# Reshaping a minibinder against a bacterial alpha/beta hydrolase

A serine in a glycine-rich turn, the motif that typically holds the nucleophile of an alpha/beta hydrolase, marked the binding site on this target, a bacterial protein resembling that superfamily's hydrolases and acyltransferases. All structures and outcomes here were computed, and none was tested experimentally.

Target sequence: MPFDAATAHTLHTDHGPLHYYRAGTSGPAVVLLHGAMLDTAPLTWGRTLAALRDTCRLFAPDLPRHGGSRPWHGPTDQEGLEAVLATLLDHWELPRATVVGLSLGGAIAAGFAARHPERVDRLVLIAPGGMEGRRVAQGTTYLLLRAPLLLRLTTALFARAPRLLRATLAASLVDGARNPDFAEITALAEAEARATHAAGELILDDWQIHSYGWRRMRTDLRPLLSGITAPTLVVRGDKDTLVSLATVQEVAQRIPRAELVQVAEAGHLLPRDRPDEFHALLRGFLQKGHAHT

Starting binder sequence: SEEIRRLRAGFREIYETSEDPASRAIARYALFLLDIYESPGNLPDEAKPNARLLRGKADPNNPDDRKETAELAKIFKLHMY

The predicted pose of the binder on its target:
């Protein structure tokens, strides 16, 4: 297991612990940022550390209030999470790095790369969040996210109803329960649901709570994208139902040095749906731009 | 409480008037949570698949329970963002 105790580390901050995994000893520095609900570094990046540790120095943090990064008392909105990335880069003594982000992690990566272009060598955005003015069921979702009682009840439900959690994960994977990693993914998500409930945290993720407005998203990073100077790879699974092709086409168009790749037969959790295809894309992208790092 | 009455009224209006199936599904879910919270013993498990599911008593051999699990899973998939 690439996510064992030997690879696990903790940075203690005034706001709480930042837990992370690292692997590899040489090559470009690559930071891997996971998504929102039920996610952790091992859940999204479980295959990726093993695949790339021979050629990269990999850093996979659990974001605040995920995995080992709890309890957390600092900000959890878009700018707060970008500040967490800056803190981690400083701790790792990385003046610059390649940043890879899935969904929520993509929003953090893109916002950070736009605001701190000098800190980002290359950028990889996998179905990035924060790139839409409206989402499905916008107003109704906003009302749910503004009801702390309902959020706490939902969190308790996921902690005690594993059939619902497993069905949710199966619906999120292109191969459903037949995904070779389904048992591992569900075990990690079940542990995360219990940890979230035990900590008094909210399963629908604080970044999402901060990001929704009544009629439109409060987090919309598209105006910032022209400030991203890093060579960028935008990746979407062709079966992704959360982030549309039109959305990632606009993201790639707004970023000056971007290319867009769709992966066939992959959904939103692309590094678990099609790990080999994803790793080949990432290796190719890192080799193209690898002059000096 | 007044907050619960406001929440119930808002989600009931959405459930009854919205043309968006995703909004209606979220509203239905929110209303069931409020029912269970206010009257935890009043909603019989056997009477409704959602009540059984929300109380951890869904029967995988019951087709209605499987359908409700799948429908709720679709709602929460929207939040695996």
């Amino acid at each position: 297991m690439p996510f064992d105790a030997a690879t696990a580390h903790t940075l203690h901050t005034d706001h709480g612990p930042l837990h992370y995994y690292r692997a590899g000893t040489s090559g470009p520095a690559v930071v891997l940022l996971h998504g929102a609900m039920l996610d952790t570094a091992p859940l999204t990046w479980g295959r990726t550390l093993a695949a790339l540790r021979d050629t990269c120095r990999l850093f996979a943090p659990d974001l605040p209030r995920h995995g080992g990064s709890r309890p957390w008392h600092g900000p959890t909105d878009q700018e707060g999470l970008e500040a967490v990335l800056a803190t981690l880069l400083d701790h790792w003594e990385l003046p610059r790095a390649t940043v890879v982000g899935l969904s929520l992690g993509g929003a953090i990566a893109a916002g950070f790369a736009a605001r701190h272009p000098e800190r980002v060598d290359r950028l990889v955005l996998i179905a990035p969040g924060g790139m839409e003015g409206r989402r499905v069921a916008q107003g109704t979702t906003y009302l749910l996210l503004r009801a702390p009682l309902l959020l706490r009840l939902t969190t308790a439900l996921f902690a005690r109803a594993p059939r619902l959690l497993r069905a949710t994960l199966a619906a999120s994977l292109v191969d459903g329960a037949r995904n070779p990693d389904f048992a591992e993914i569900t075990a990690l998500a079940e542990a995360e649901a219990r940890a979230t409930h035990a900590a008094g945290e909210l399963i629908l993720d604080d970044w999402q709570i901060h990001s929704y407005g009544w009629r439109r998203m409060r987090t919309d990073l598209r105006p910032l994208l022209s400030g991203i100077t890093a060579p960028t790879l935008v990746v979407r699974g062709d079966k992704d139902t959360l982030v549309s092709l039109a959305t990632v086409q606009e993201v790639a168009q707004r970023i000056p040095r971007a290319e867009l790749v769709q992966v066939a037969e992959a959904g939103h959790l692309l590094p678990r749906d099609r790990p080999d295809e994803f790793h080949a894309l990432l290796r190719g992208f890192l080799q193209k731009g690898h002059a000096h790092t | 409480s007044e907050e619960i009455r406001r929440l119930r009224a808002g989600f009931r209006e959405i459930y009854e008037t919205s043309e968006d199936p995703a909004s209606r599904a979220i509203a239905r879910y929110a209303l069931f949570l409020l029912d269970i919270y206010e009257s935890p013993g009043n909603l019989p498990d056997e009477a409704k698949p959602n009540a059984r599911l929300l109380r951890g008593k869904a029967d995988p051999n019951n087709p209605d329970d499987r359908k409700e699990t799948a429908e709720l899973a679709k709602i929460f998939k929207l939040h695996m963002y």

The 81-residue binder laid four helices against the target, and its last residue, Tyr81, reached that serine, target Ser103. Each step changed the best design so far, called the reference.

## Step 1: Leu33→Lys/Leu53→Lys/Lys77→Met

Leu33→Lys/Leu53→Lys/Lys77→Met greatly reduced predicted binding, and the starting design remained the reference. Binder Lys77 had hydrogen-bonded to target Thr241 and the Ala171 backbone, which methionine could not do. Binder Lys33 bonded to target Thr154 while binder Tyr29 lost its own bond there. Placing a charge among target Leu150, Leu153 and Leu157 may also have been costly, but no change was isolated.

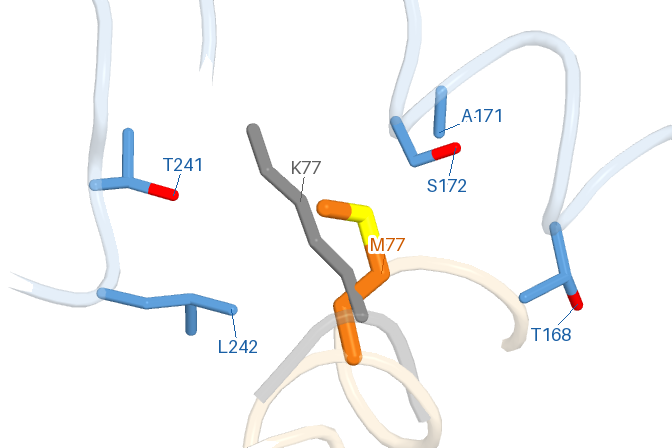
Lys77→Met near target Ala171, Thr241 and Leu242, with the old side chain gray, the new one orange and target residues blue. Here and below, any dashes link polar atoms that lie close in one sampled model; only those that persist from model to model count as bonds in the text.

## Step 2: Tyr37→Glu

Tyr37→Glu left predicted binding essentially unchanged and was not kept. Like the tyrosine, binder Glu37 rested against target Leu149 and Leu153, suggesting that this contact did not need an aromatic ring.

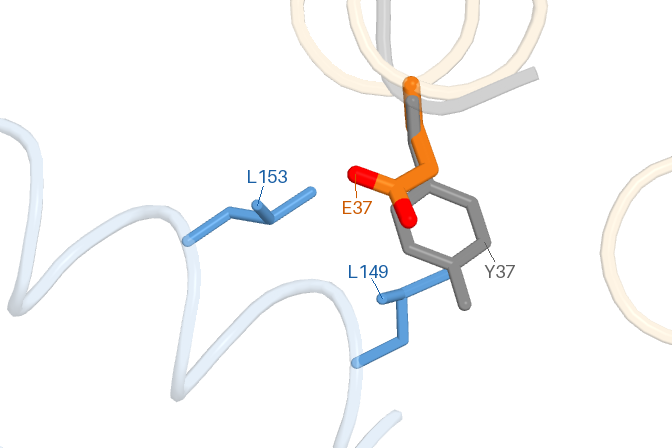
Tyr37→Glu beside target Leu149 and Leu153.

## Step 3: Ser23→Asp/Thr69→Ile/Leu78→Gln/His79→Phe

The Ser23→Asp/Thr69→Ile/Leu78→Gln/His79→Phe design was predicted to bind better and became the reference. Binder Phe79 retained the histidine's contacts with target Thr141, Leu204 and Gln208, reached target Met37 and Leu145, and formed a backbone hydrogen bond with that methionine. A nonpolar ring plausibly suited this largely greasy pocket.

Binder Ile69 settled against target Arg163, the backbone of binder Gln78 bonded to target Arg135, and binder Asp23 preserved the serine's bond to target Thr140. The gain belonged to the combination.

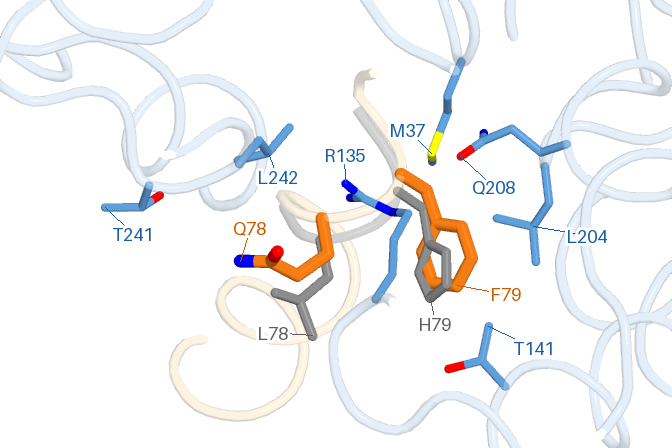
His79→Phe and Leu78→Gln among target Met37, Arg135, Leu204 and Gln208.

## Step 4: Phe11→Ile/Leu33→Arg/Ala58→Lys/Phe79→Met

Phe11→Ile/Leu33→Arg/Ala58→Lys/Phe79→Met was far inferior by the score and was discarded. The binder could not be placed reliably, so its new contacts were unknown. In the reference, binder Phe11 and Leu33 had covered target Leu143, Leu144, Leu150 and Leu153. Disturbing that patch and the pocket around binder Phe79 together may have removed too much nonpolar contact.

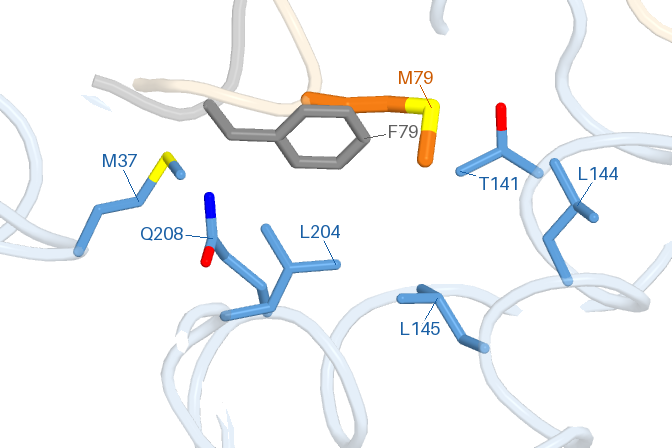
Phe79→Met with target Met37, Leu145 and Leu204.

## Step 5: Phe32→His/Tyr37→Glu/Arg55→Tyr

With Phe32→His/Tyr37→Glu/Arg55→Tyr, predicted binding improved, and all three changes entered the reference. Binder positions 32 and 55 had no consistent target contact before or after, while Glu37 kept target Leu149 but lost Leu153. Elsewhere, binder Leu54 gained contact with target Ala156 and a backbone bond to Arg160, and binder Ile69 reached target Leu164. Other contacts disappeared, so the explanation was unclear and possibly indirect.

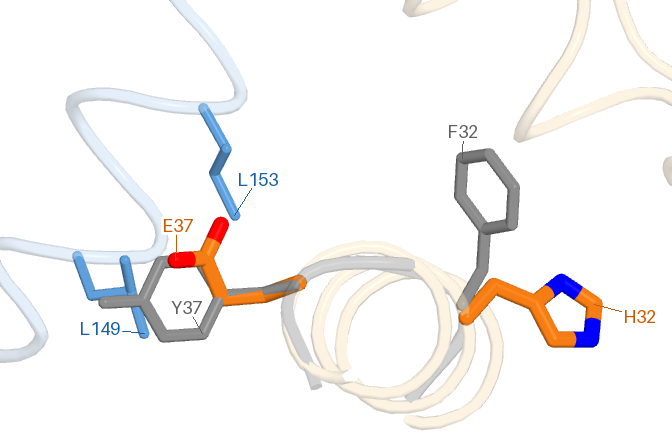
Tyr37→Glu and Phe32→His, shown with target Leu149 and Leu153.

## Step 6: Leu54→Glu/Ile69→Ala/Leu72→Arg/Phe76→Tyr

The Leu54→Glu/Ile69→Ala/Leu72→Arg/Phe76→Tyr design was predicted to bind much worse and was dropped. Binder Glu54 lost the leucine's contacts with target Leu153, Ala156 and Arg160. Binder Ala69 and Arg72 both let go of target Leu164, and binder Tyr76 traded target Thr154 and Leu204 for Thr168. Every change shrank a hydrophobic side chain or made it more polar, probably a poor match for this leucine-rich surface.

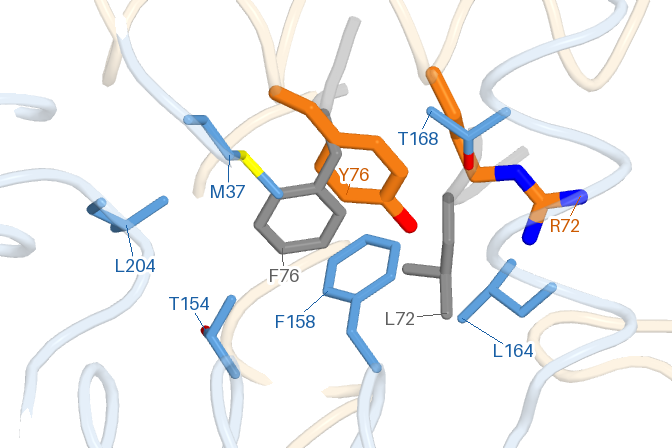
Phe76→Tyr and Leu72→Arg near target Phe158, Leu164 and Thr168.

## Step 7: Glu3→Lys/Ile69→Lys/Tyr81→Leu

Glu3→Lys/Ile69→Lys/Tyr81→Leu reduced predicted binding, so the reference stood. Binder Leu81 preserved the backbone bonds to target Ser103 and Leu104, but lost the tyrosine's bonds to target Gly130 and Arg135 and much of its packing, including against Trp207. Binder Lys69 left target Arg163 and Leu164. Either loss could have mattered, whereas binder position 3 had only grazed the target.

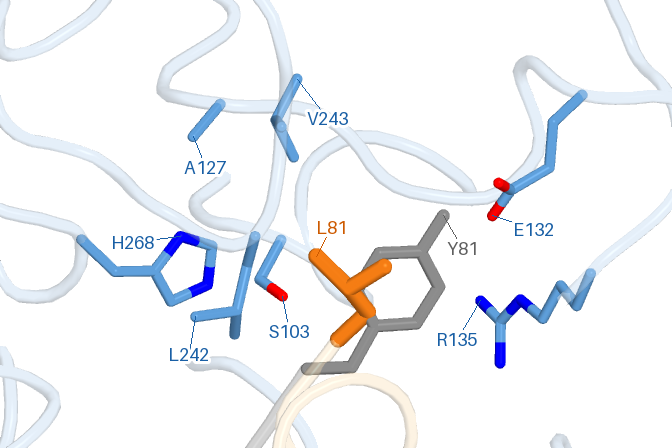
Tyr81→Leu near target Ser103, Arg135 and Leu242.

## Step 8: Asp23→Asn/Glu37→Asp/Phe79→Leu

Predicted binding was sharply reduced by Asp23→Asn/Glu37→Asp/Phe79→Leu, and none was kept. Binder Asn23 maintained the aspartate's contacts, but the shorter Asp37 no longer reached target Leu149. Binder Leu79 lost target Met37 and Thr141, and binder Tyr81 lost its backbone bond to target Leu104. An underfilled pocket may have loosened the binder's tail.

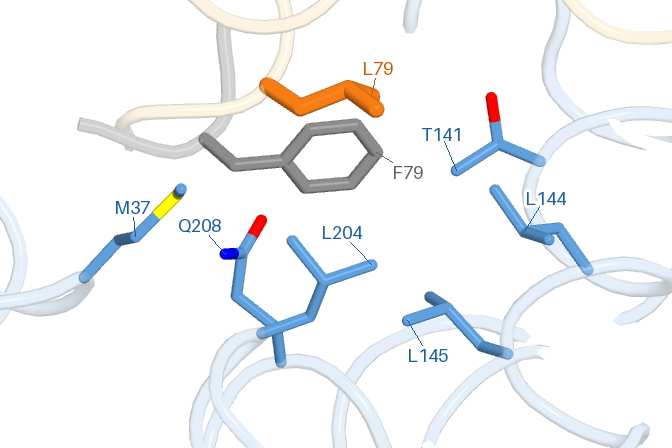
Phe79→Leu among target Met37, Thr141 and Leu204.

## Step 9: Ala27→Glu/Leu33→Lys/Gly56→Glu/Phe79→Tyr

Ala27→Glu/Leu33→Lys/Gly56→Glu/Phe79→Tyr proved far inferior by the score and was set aside. Binder Lys33 only skimmed target Leu150 and Leu153, where leucine had packed. Binder Tyr79 hydrogen-bonded to target Thr141 but lost target Met37. Binder Glu56 met target Arg160, while binder Glu27, like alanine, hardly touched target Thr140. A long, positive side chain at position 33 had again accompanied a large drop, though never as the sole change.

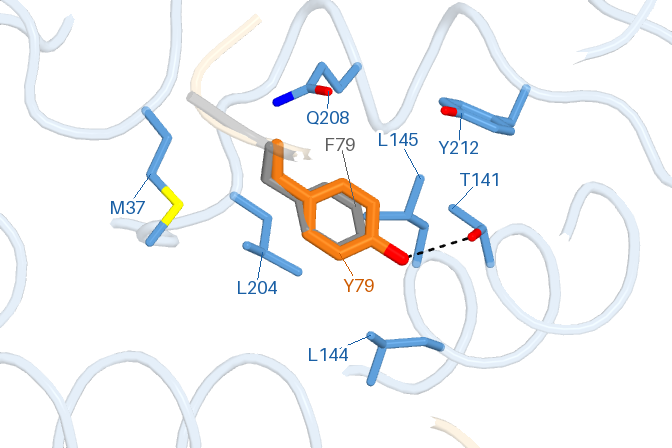
Phe79→Tyr near target Met37, Thr141 and Gln208.

## Step 10: Leu53→Met/Gly56→Asp/Phe79→Trp

The Leu53→Met/Gly56→Asp/Phe79→Trp design was predicted to bind worse and was not retained. Binder Asp56 gained hydrogen bonds with target Arg163, and binder Met53 touched target Leu164 instead of Ala161. Binder Trp79 reached target Leu144 but lost Met37 and Thr141, while binder Phe76 lost target Leu204. The larger ring may have fitted poorly, outweighing the added bonds.

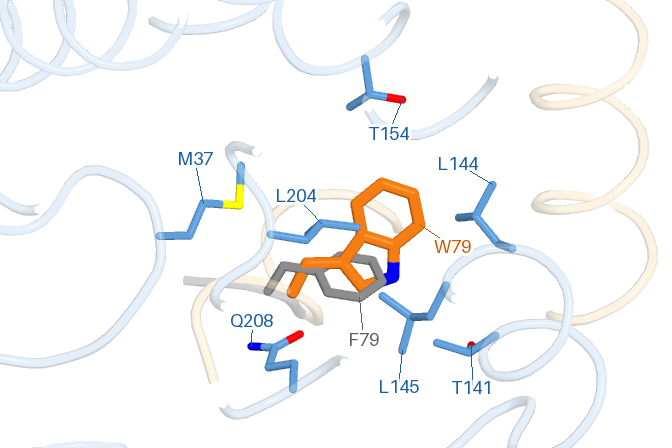
Phe79→Trp among target Met37, Leu144 and Leu204.

## Step 11: Phe79→Tyr

Phe79→Tyr alone was about equal by the score, so phenylalanine stayed. Binder Tyr79 again exchanged contact with target Met37 for a hydrogen bond to target Thr141, apparently an even trade. This suggested that the drop in step 9 depended on the accompanying changes.

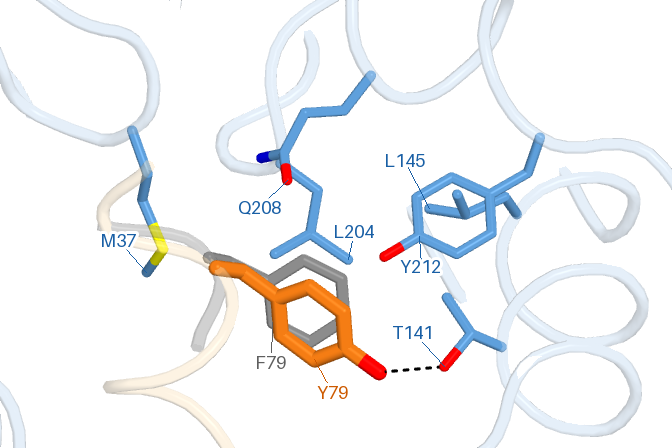
Phe79→Tyr with target Met37, Thr141 and Leu204.

## Step 12: Ala27→Phe

Ala27→Phe strongly reduced predicted binding and was rejected. Both side chains merely brushed target Thr140. Elsewhere, binder Leu53 and Ile69 lost target Ala161 and Leu164, respectively, and binder Ile14 gained target Trp214. The local contacts did not explain the drop, although the bulky ring may have disturbed the packing of the binder's own helices.

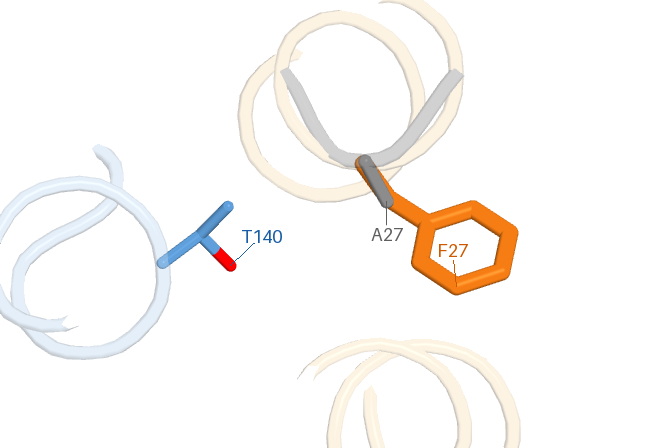
Ala27→Phe beside target Thr140.

## Step 13: Glu3→Gln/Ala27→Gln/Leu53→Ile/Ile69→Val

Glu3→Gln/Ala27→Gln/Leu53→Ile/Ile69→Val was inferior by the score, leaving the reference in place. Binder Gln27 made closer contact with target Thr140, and binder Gln3 remained peripheral. Binder Ile53 loosened from target Ala161, as did binder Val69 from target Arg163 and Leu164. Either the thinner packing or the added bulk at position 27 could have contributed.

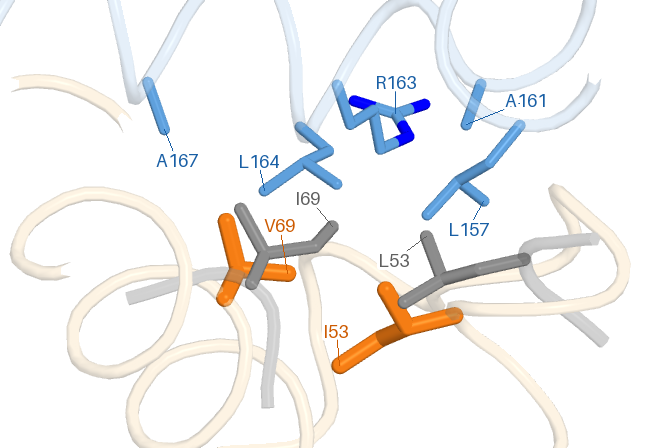
Ile69→Val and Leu53→Ile near target Ala161, Arg163 and Leu164.

## Step 14: Leu33→Thr

After Leu33→Thr, predicted binding was about the same, and leucine was retained. Binder Thr33 still lay against target Leu150 and Leu153. The position evidently accepted a smaller, uncharged side chain, even one with a hydroxyl group.

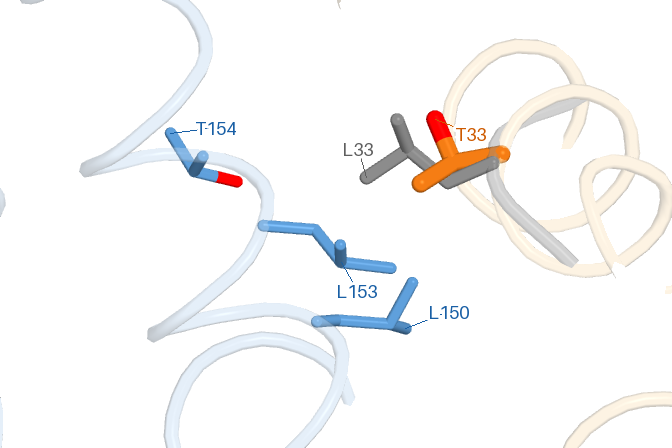
Leu33→Thr beside target Leu150, Leu153 and Thr154.

## Step 15: Leu34→Phe/Leu53→Phe/Leu72→Ile

The Leu34→Phe/Leu53→Phe/Leu72→Ile design was predicted to bind about as well as the reference and was not adopted. Binder Phe34 added target Leu149, binder Phe53 added target Leu157 and Leu164, and binder Ile72 stayed on Leu164. However, binder Ile4 and Tyr29 lost target Leu149 and Leu157, respectively, so the rings may simply have taken over existing contacts.

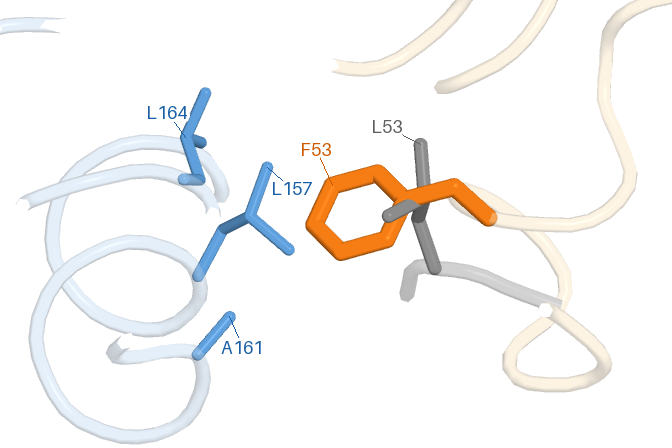
Leu53→Phe near target Leu157, Ala161 and Leu164, with the old binder overlaid on the new pose.

## Step 16: Glu71→Arg

Glu71→Arg was superior by the score and entered the reference. Neither side chain made lasting contact with the target, and the only added contact was between binder Tyr81 and target Val243. The charge reversal may have affected the binder's fourth helix or longer-range electrostatics, but the contacts did not establish a cause.

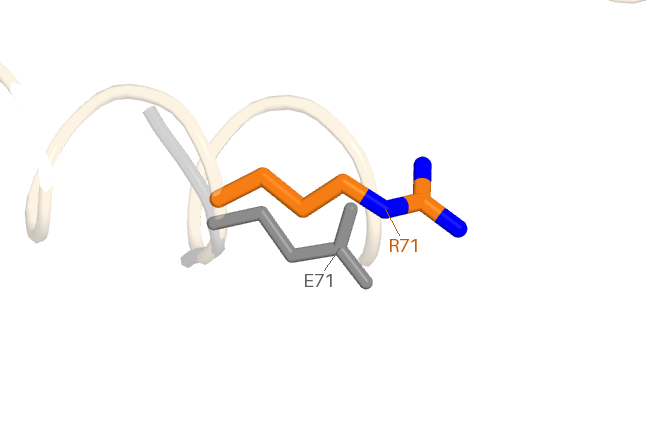
Glu71→Arg, with no target residue close enough to be drawn.

## Step 17: Asp23→Ser/Glu37→Tyr/Gln78→Leu

Asp23→Ser/Glu37→Tyr/Gln78→Leu left predicted binding roughly unchanged, and these returns to starting residues were not kept. Binder Ser23 still bonded to target Thr140, and binder Tyr37 still touched target Leu149. The backbone bonds from binder positions 78 and 79 to target Arg135 and Met37 disappeared at little apparent cost. By inference, the gain in step 3 owed more to packing by binder Ile69, Phe79 or both.

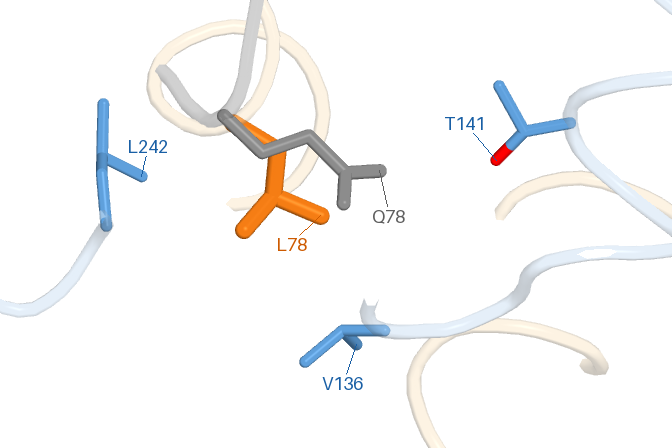
Gln78→Leu near target Val136, Thr141 and Leu242.

## The final design

The best design came from step 16 and was predicted to bind far better than the start, with a confidently modelled interface. It carried Ser23→Asp/Phe32→His/Tyr37→Glu/Arg55→Tyr/Thr69→Ile/Glu71→Arg/Leu78→Gln/His79→Phe.

Final binder sequence: SEEIRRLRAGFREIYETSEDPADRAIARYALHLLDIEESPGNLPDEAKPNARLLYGKADPNNPDDRKEIARLAKIFKQFMY

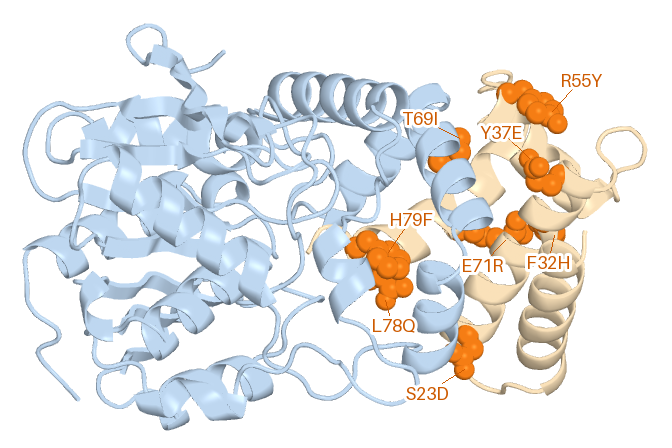
The final complex, with the target pale blue, the binder pale orange and side chains that differ from the start as orange spheres.

## What this target wanted from a binder

The predictions favored an aromatic tail backed by hydrophobic helices. Binder Tyr81 combined ring packing with hydrogen bonds near target Ser103, and binder Met80, never varied, lay against target Met37 and Leu38. At binder position 79, phenylalanine and tyrosine served about equally, while leucine, methionine and tryptophan appeared only in inferior combinations.

Along the helices, the favored designs covered the target's leucine-rich surface with binder Phe11, Leu54, Ile69, Leu72 and Phe76, although the evidence for each came from grouped changes. Single changes supported leucine or threonine at binder position 33, alanine over phenylalanine at 27, and arginine over glutamate at 71. Positions 23, 37 and 78 accepted either their starting or final residues.

The predictions argued against bulk at binder position 27 and, less directly, against charges at 33, 54, 69 and 72 or smaller side chains in place of the interface's aromatic rings. Extra contacts alone did not reliably improve predicted binding when existing packing was lost.